# Design review: a minibinder against Bacteroidota dephospho-CoA kinase

Target sequence: MLRVGITGGIGSGKSTVCRIFETLGVPVYYADEEAKKLISNDANVKAEIIKLLGEEAYLNGDYNVPFVKKAVFQDASLLTSLNGIVHPAVKEHAMEWMEAHADKPYVLKEAAIMKKGTDLDKIIYVSASEEIRLARILERDTERTEEEIRAIMKNQFSPAYFEEISDFIIENENDLLIPQVLAIHQKLITS

Starting binder, 63 residues: SEEDRLVAYAIRVQALIKGDDPNRRKNIRKAIEQLEDWLENSDDPDIREFIRILIKVLEEKLQ

Backbone model:
């Protein structure tokens, strides 16, 4: 079983690419979504968050997002401590999840940051020009300005870095995604 | 675009067939029929290939 990472800058459309792989029967691990599930449902994670932030972190059994946002805004060290609880739990859960799919030819892990030479065998980079990514973000995000979005993009990724570490590139600009996904899928299932 | 519509459709179909719904097999057969009609009315060779693969995946789930 190959452990395949999929990454891309904000607005690149990597979620859409992941959904295409899913329709082909490929298991996909969405790190941010699984973090939310762990925070809501995992007894050890909940206990550690309550120890850090107090019982008000949960309201009627549900994660109290407004309370947590206010607390971490007022004290940045709490955000670091919260990430110190959540990040290791997500890492362990992702490893267990991948082992549970060992009978599959490959699995995908979607994340914004990928490192060369880690627990991944292959990396897919979803690429789009800054202008196209900006247009996509502005269409869906009415709260941030173009300048704020460009500042985020400038600090997130180097295209040269992703081109260096990636085994495959999907271009999400003018070309169809499906033929590119199918070509990569075929290579991964015949390994 | 046709690709965007097909991807959105495929995602909805995957959501419908994941559960233990007693209508699961009926929903799979209905999706195959709709995809076969889509295939007959699509001109793009790459889109047509994807539709055929989706149909095959769904047929395997009926077995």
């Amino acid at each position: 079983m190959l452990r395949v990472g999929i990454t891309g800058g904000i607005g690149s459309g990597k979620s859409t690419v992941c959904r295409i792989f899913e329709t082909l029967g490929v298991p996909v691990y969405y790190a941010d979504e699984e973090a939310k599930k762990l925070i809501s449902n995992d007894a050890n994670v909940k206990a550690e968050i309550i120890k850090l932030l107090g019982e008000e972190a949960y309201l009627n059994g549900d994660y109290n997002v407004p309370f947590v946002k206010k607390a971490v805004f007022q004290d940045a060290s709490l955000l670091t401590s919260l990430n110190g609880i959540v990040h290791p739990a997500v890492k362990e859960h992702a490893m267990e999840w991948m082992e549970a799919h060992a009978d599959k030819p490959y699995v995908l892990k979607e994340a914004a940051i990928m490192k060369k030479g880690t627990d991944l065998d292959k990396i897919i980079y979803v690429s789009a020009s800054e202008e196209i990514r900006l247009a996509r973000i502005l269409e869906r995000d009415t709260e941030r300005t173009e300048e704020e979005i460009r500042a985020i993009m400038k600090n997130q990724f180097s295209p040269a870095y992703f081109e260096e570490i990636s085994d495959f590139i999907i271009e999400n600009e003018n070309d169809l995604l499906i033929p590119q996904v199918l070509a990569i899928h075929q290579k991964l299932i015949t390994s | 675009s046709e690709e965007d519509r097909l991807v959105a459709y495929a995602i909805r179909v995957q959501a419908l067939i994941k559960g233990d719904d007693p209508n699961r097999r009926k929903n799979i057969r209905k999706a195959i029929e709709q995809l076969e009609d889509w295939l007959e009315n699509s001109d793009d060779p790459d889109i047509r290939e994807f539709i055929r693969i989706l149909i095959k995946v769904l047929e395997e789930k009926l077995q």

The site joined two stretches of the kinase, around Arg19 to Leu24 and Leu176 to Leu182. Binder helices 1 and 3 lay across this largely hydrophobic surface. All structures and binding effects were computed, not measured. Each mutant was built from the best design so far, the incumbent, and compared with it.

## The contact face of helix 1

The first mutation was glutamate 3 to threonine. Binder Glu3 had rested against target Leu176, Leu177 and Ile178, hydrogen bonding to the backbone of the latter two. The mutant was predicted to engage the target less tightly than the incumbent did. It could not be placed reliably, perhaps because threonine was too short to reach those residues.

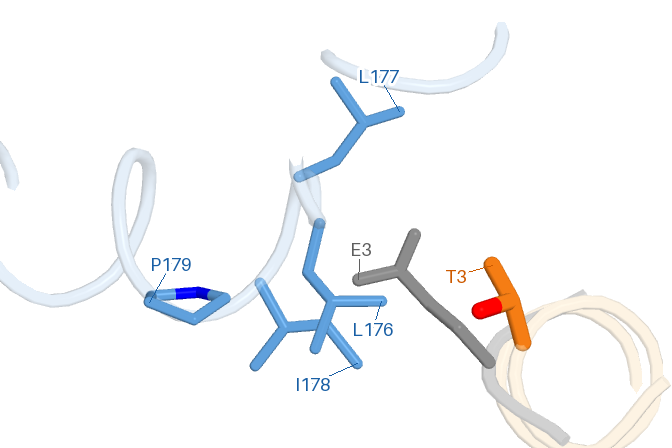
Glutamate 3 to threonine, overlaid on the earlier pose, with the old side chain gray, the new one orange and target Leu176 to Pro179 blue. Throughout, dashed lines are the polar contacts of just the one model drawn; the discussion ignores those that don't recur across predictions.

The next mutant combined glutamate 3 to phenylalanine, leucine 6 to aspartate and isoleucine 11 to tryptophan. Glu3 had held the target backbone, Leu6 had grazed target Ile178, and Ile11 had leaned on target Arg19. With these in place, the binder underperformed the incumbent in prediction. No dependable pose emerged, and no single mutation could be blamed.

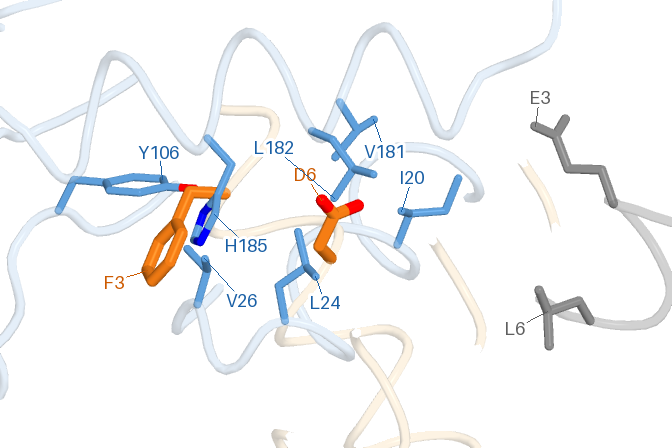
Glutamate 3 to phenylalanine and leucine 6 to aspartate, overlaid on the earlier pose, with target residues including Ile20, Leu24 and Leu182.

Isoleucine 11 to aspartate changed the side chain lying against target Arg19. It seemed roughly neutral for predicted binding and was not kept. Asp11 added a salt bridge to Arg19, while binder Gln14 lost target Thr23 and binder Phe50 traded target Leu24 and Leu182 for Thr23. The charge pairing may have offset the lost packing.

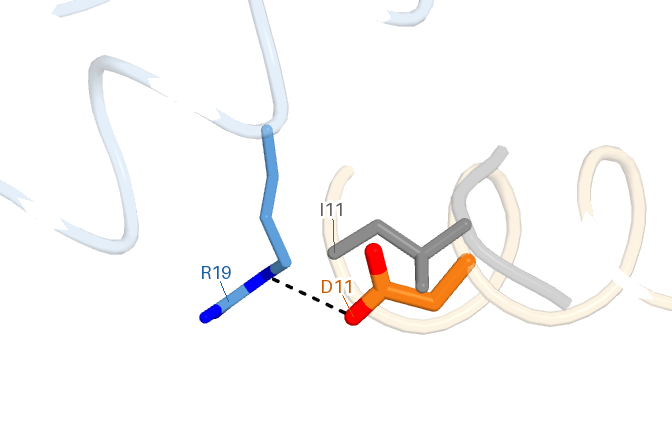
Isoleucine 11 to aspartate, with target Arg19.

Glutamine 14 to isoleucine replaced a polar residue resting on target Thr23. Predicted binding improved greatly, and the mutant became the incumbent. Ile14 kept that contact, and binder Val57 gained one with target Gly25. A branched hydrocarbon probably suited the threonine's methyl group better than an amide had.

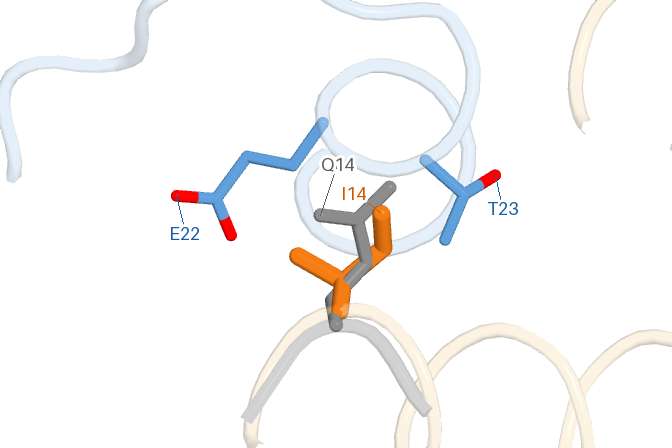
Glutamine 14 to isoleucine, with target Glu22 and Thr23.

## Helix 2 and the Arg19 contact

Arginine 24 to lysine altered a binder helix 2 residue with no lasting target contact. The computed call was much weaker binding than the incumbent's. Lys24 also stayed off the target. Elsewhere, binder Leu6 gained target Ile178, Val57 lost target Gly25, and Lys18 approached target Arg19. Repulsion between those last two may have contributed, though the link to the mutation was unclear.

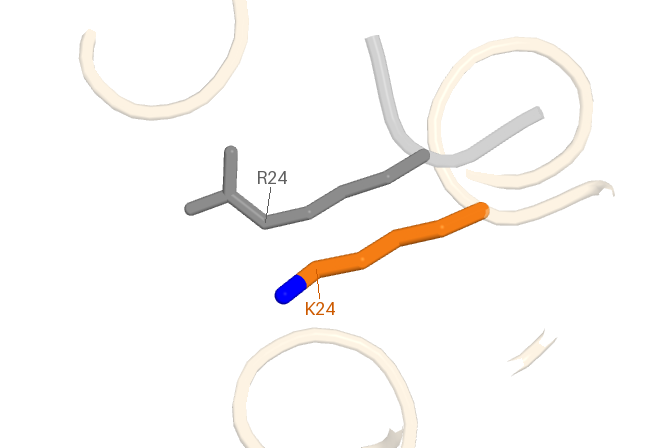
Arginine 24 to lysine, with no target residue close enough to draw.

Isoleucine 11 to phenylalanine returned to the contact with target Arg19. This mutant was predicted to be a far weaker binder than the incumbent, and its placement was uncertain. Since aspartate had been tolerated, the ring's bulk was a plausible cause.

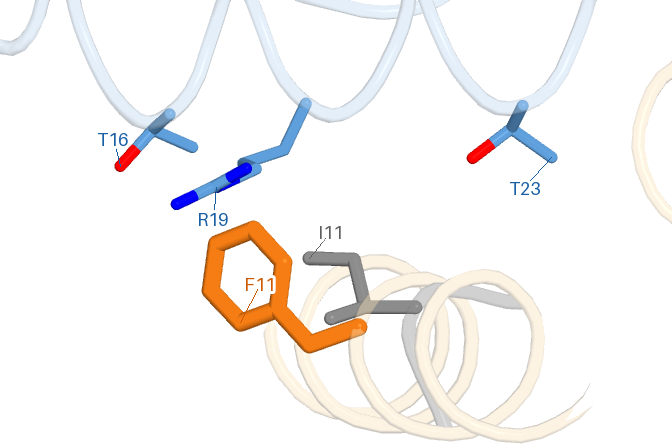
Isoleucine 11 to phenylalanine, with target Thr16, Arg19 and Thr23.

Asparagine 27 to tyrosine changed another helix 2 residue without a regular partner on the target. The binder bearing it was predicted to engage more tightly, and it became the incumbent. Tyr27 formed no persistent contact either, so the interface did not explain the gain.

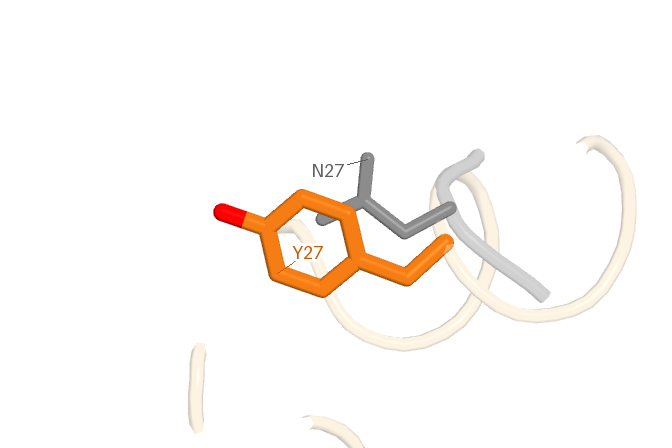
Asparagine 27 to tyrosine, with no target residue in drawing range.

## The hydrophobic patch and its surroundings

Leucine 6 to phenylalanine, isoleucine 14 to leucine and phenylalanine 50 to tyrosine came together. Leu6 had brushed target Ile178, Ile14 had met target Thr23, and Phe50 had nestled among target Ile20, Leu24, Ile178 and Leu182. With all three in place, predicted binding fell far below the incumbent's. No reliable pose was found. Burying a hydroxyl among hydrocarbons could have been costly, but that change was not isolated.

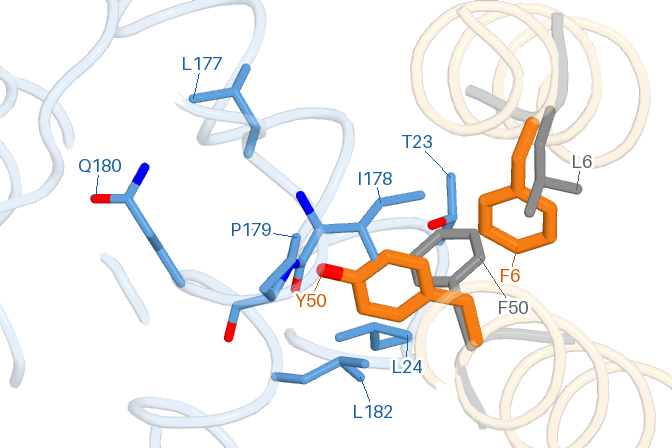
Phenylalanine 50 to tyrosine and leucine 6 to phenylalanine, overlaid on the earlier pose, with target residues including Leu24, Ile178 and Leu182.

Glutamate 3 to alanine shortened the side chain that had spanned target Leu176 to Ile178. It seemed to hurt modelled binding badly. Ala3 only skimmed Leu176 and Ile178, and both hydrogen bonds were gone. As with threonine, too little reach was a likely reason.

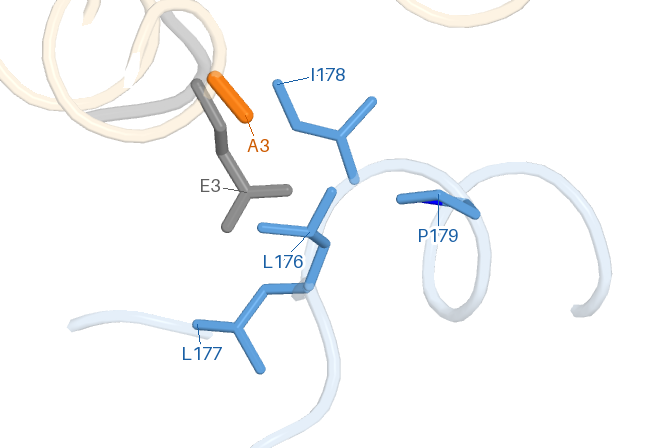
Glutamate 3 to alanine, with target Leu176 to Pro179.

Another mutant joined lysine 18 to aspartate, isoleucine 47 to leucine and glutamate 49 to valine. Lys18 had formed a salt bridge with target Glu22, Ile47 had grazed target Ile178, and Glu49 had lain against target Leu182. Predicted binding suffered heavily. Leu47 reached target Leu176 and Ile178, and Val49 kept Leu182, but Asp18 had no stable partner. Binder Phe50, Leu54 and Val57 lost target Leu182, Thr23 and Leu24, respectively. Both the missing bridge and the looser helix 3 packing may have mattered.

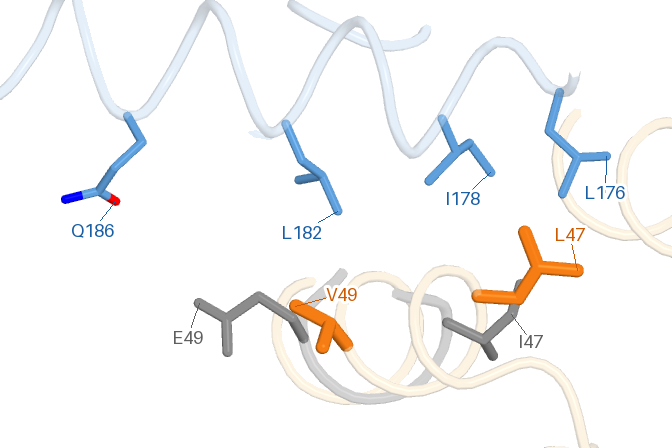
Glutamate 49 to valine and isoleucine 47 to leucine, with target Leu176, Ile178, Leu182 and Gln186.

Valine 7 to phenylalanine, alanine 10 to glutamate and phenylalanine 50 to methionine followed. Val7 had shared target Ile20 and Ile178 with Phe50, and Ala10 had sat against target Thr23. Computed binding was greatly weakened relative to the incumbent. The pose was unresolved, so crowding at positions 7 and 10 and loss of the ring at 50 remained only possible causes.

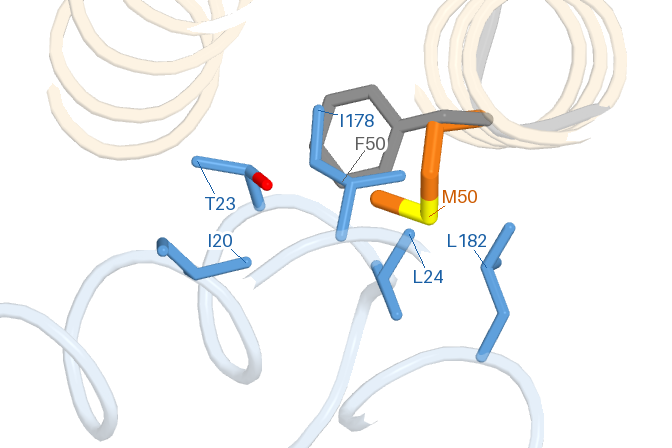
Phenylalanine 50 to methionine, overlaid on the earlier pose, with target Ile20, Thr23, Leu24, Ile178 and Leu182.

Proline 22 to glutamate changed a binder loop residue that had no consistent target contact. The mutant was expected to be a much weaker binder than the incumbent. The glutamate found no partner, and binder Val57 lost target Gly25. Proline may have stiffened the loop, but the contacts explained little.

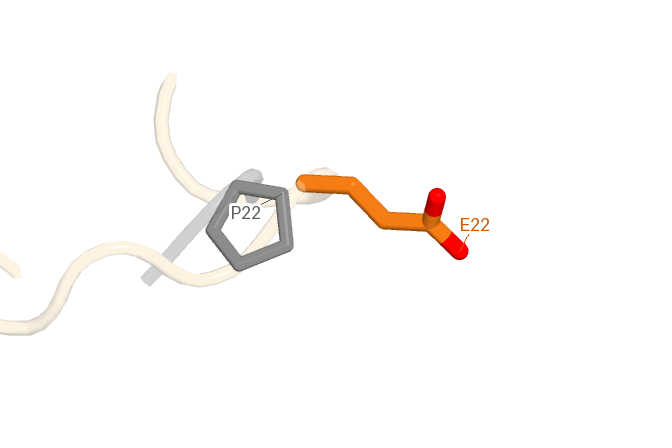
Binder proline 22 to glutamate, with no target residue near enough to show.

## The start of helix 1 and the interface centre

Glutamate 3 to histidine was combined with leucine 16 to lysine and arginine 24 to lysine. Of these binder residues, only Glu3 had steadily touched the target, at Leu176 to Ile178. The mutant was predicted to engage more tightly than the incumbent and replaced it. His3 lay against target Leu176, Ile178 and Pro179 without the backbone hydrogen bonds, binder Leu6 settled onto Ile178, and neither lysine held a contact. Ring packing may have substituted for hydrogen bonding, although no mutation could be credited alone. Lys24 was carried forward despite its poor result by itself.

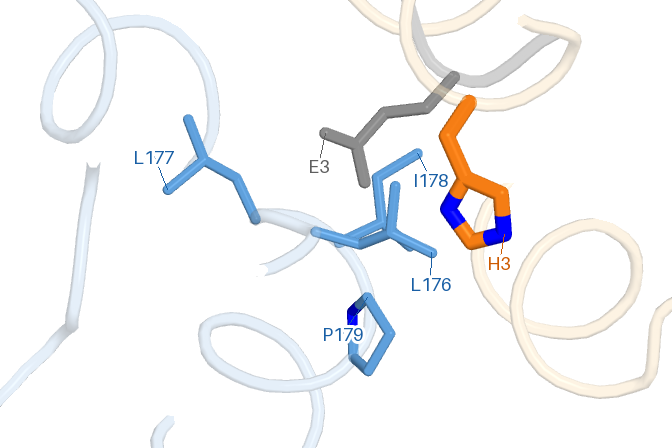
Glutamate 3 to histidine, with target Leu176 to Pro179.

Next came valine 7 to leucine, aspartate 46 to glutamate and isoleucine 53 to histidine. Val7 had touched target Ile20 and Ile178, Asp46 had met target Pro179, and Ile53 had rested on target Leu24. With these in place, the binder greatly underperformed the incumbent in prediction. No trustworthy pose remained, and the three effects could not be separated.

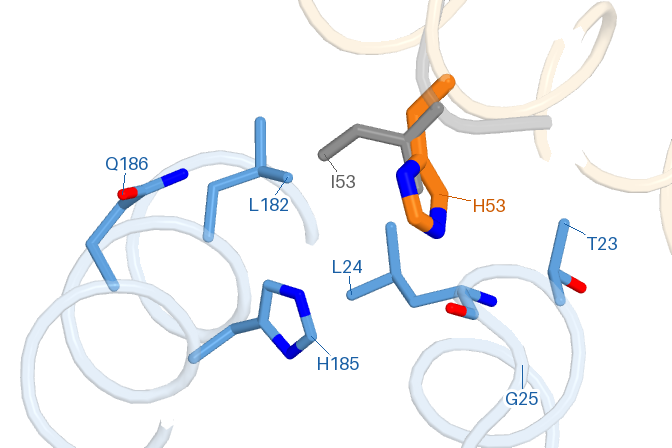
Isoleucine 53 to histidine, with target residues including Leu24, Leu182 and His185.

Valine 7 to isoleucine added one carbon at the contact with target Ile20 and Ile178. It seemed to hurt predicted binding severely. The binder could not be positioned with confidence, suggesting little spare room there.

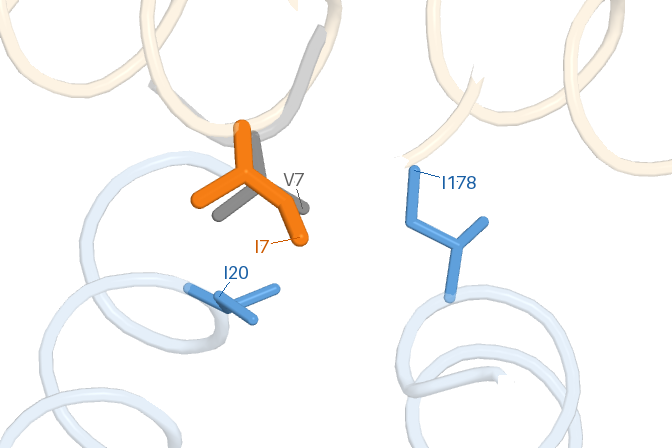
Valine 7 to isoleucine, overlaid on the earlier pose, with target Ile20 and Ile178.

Valine 7 to isoleucine was then tried with isoleucine 53 to tyrosine and leucine 54 to methionine. The latter two positions had touched target Leu24 and Thr23, respectively. Modelled binding suffered, though less than with Ile7 alone. Ile7 kept valine's contacts, Tyr53 spanned target Leu24, Leu182 and His185, Met54 only brushed Thr23, and binder Ile14 gained target Glu22. The helix 3 pair apparently compensated in part, perhaps through tyrosine's broader contact.

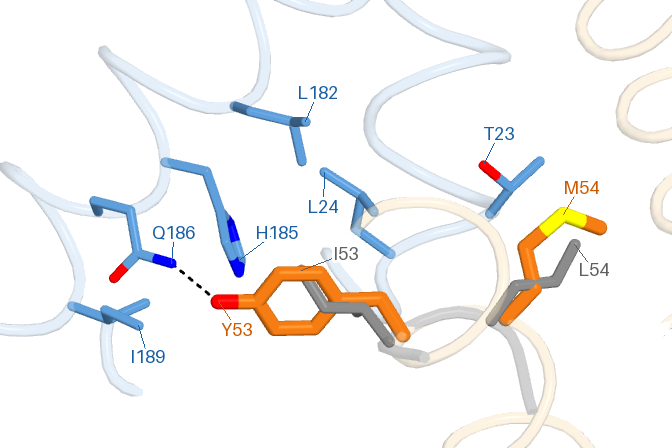
Isoleucine 53 to tyrosine and leucine 54 to methionine, with target residues including Thr23, Leu24, Leu182 and His185.

## The whole interface

The best design carried His3, Ile14, Lys16, Lys24 and Tyr27. It was predicted to bind far better than the starting binder, with a confidently modelled interface.

Final sequence: SEHDRLVAYAIRVIAKIKGDDPNKRKYIRKAIEQLEDWLENSDDPDIREFIRILIKVLEEKLQ

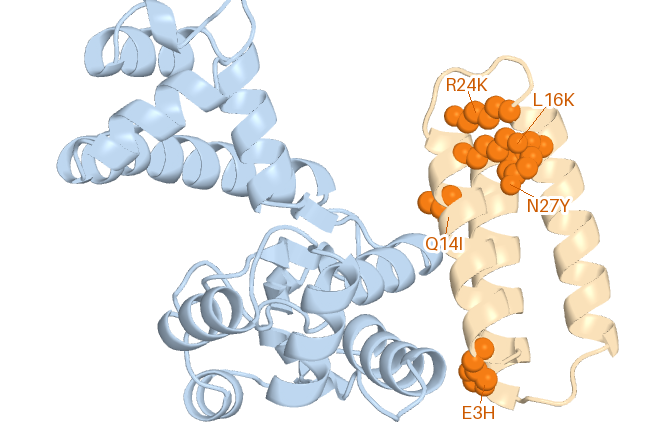
The final complex, with the target pale blue, the binder pale orange and side chains differing from the start as orange spheres.

The predictions favored a closely fitted hydrophobic centre, with compact binder Val7 against target Ile20 and Ile178, and Ile14, the clearest single gain, against target Thr23. Binder Ala10, Phe50, Ile53, Leu54 and Val57 completed that surface, and Lys18 paired with target Glu22, though none of these was mutated alone. Binder position 3 appeared to need a polar side chain with reach, such as glutamate or histidine, while position 11 accepted isoleucine or aspartate beside target Arg19.

They disfavored short residues at binder position 3, anything tried that was larger than valine at 7, and aromatic rings at 11. Away from the interface, they favored keeping binder Pro22 and Tyr27, for reasons the contacts left open.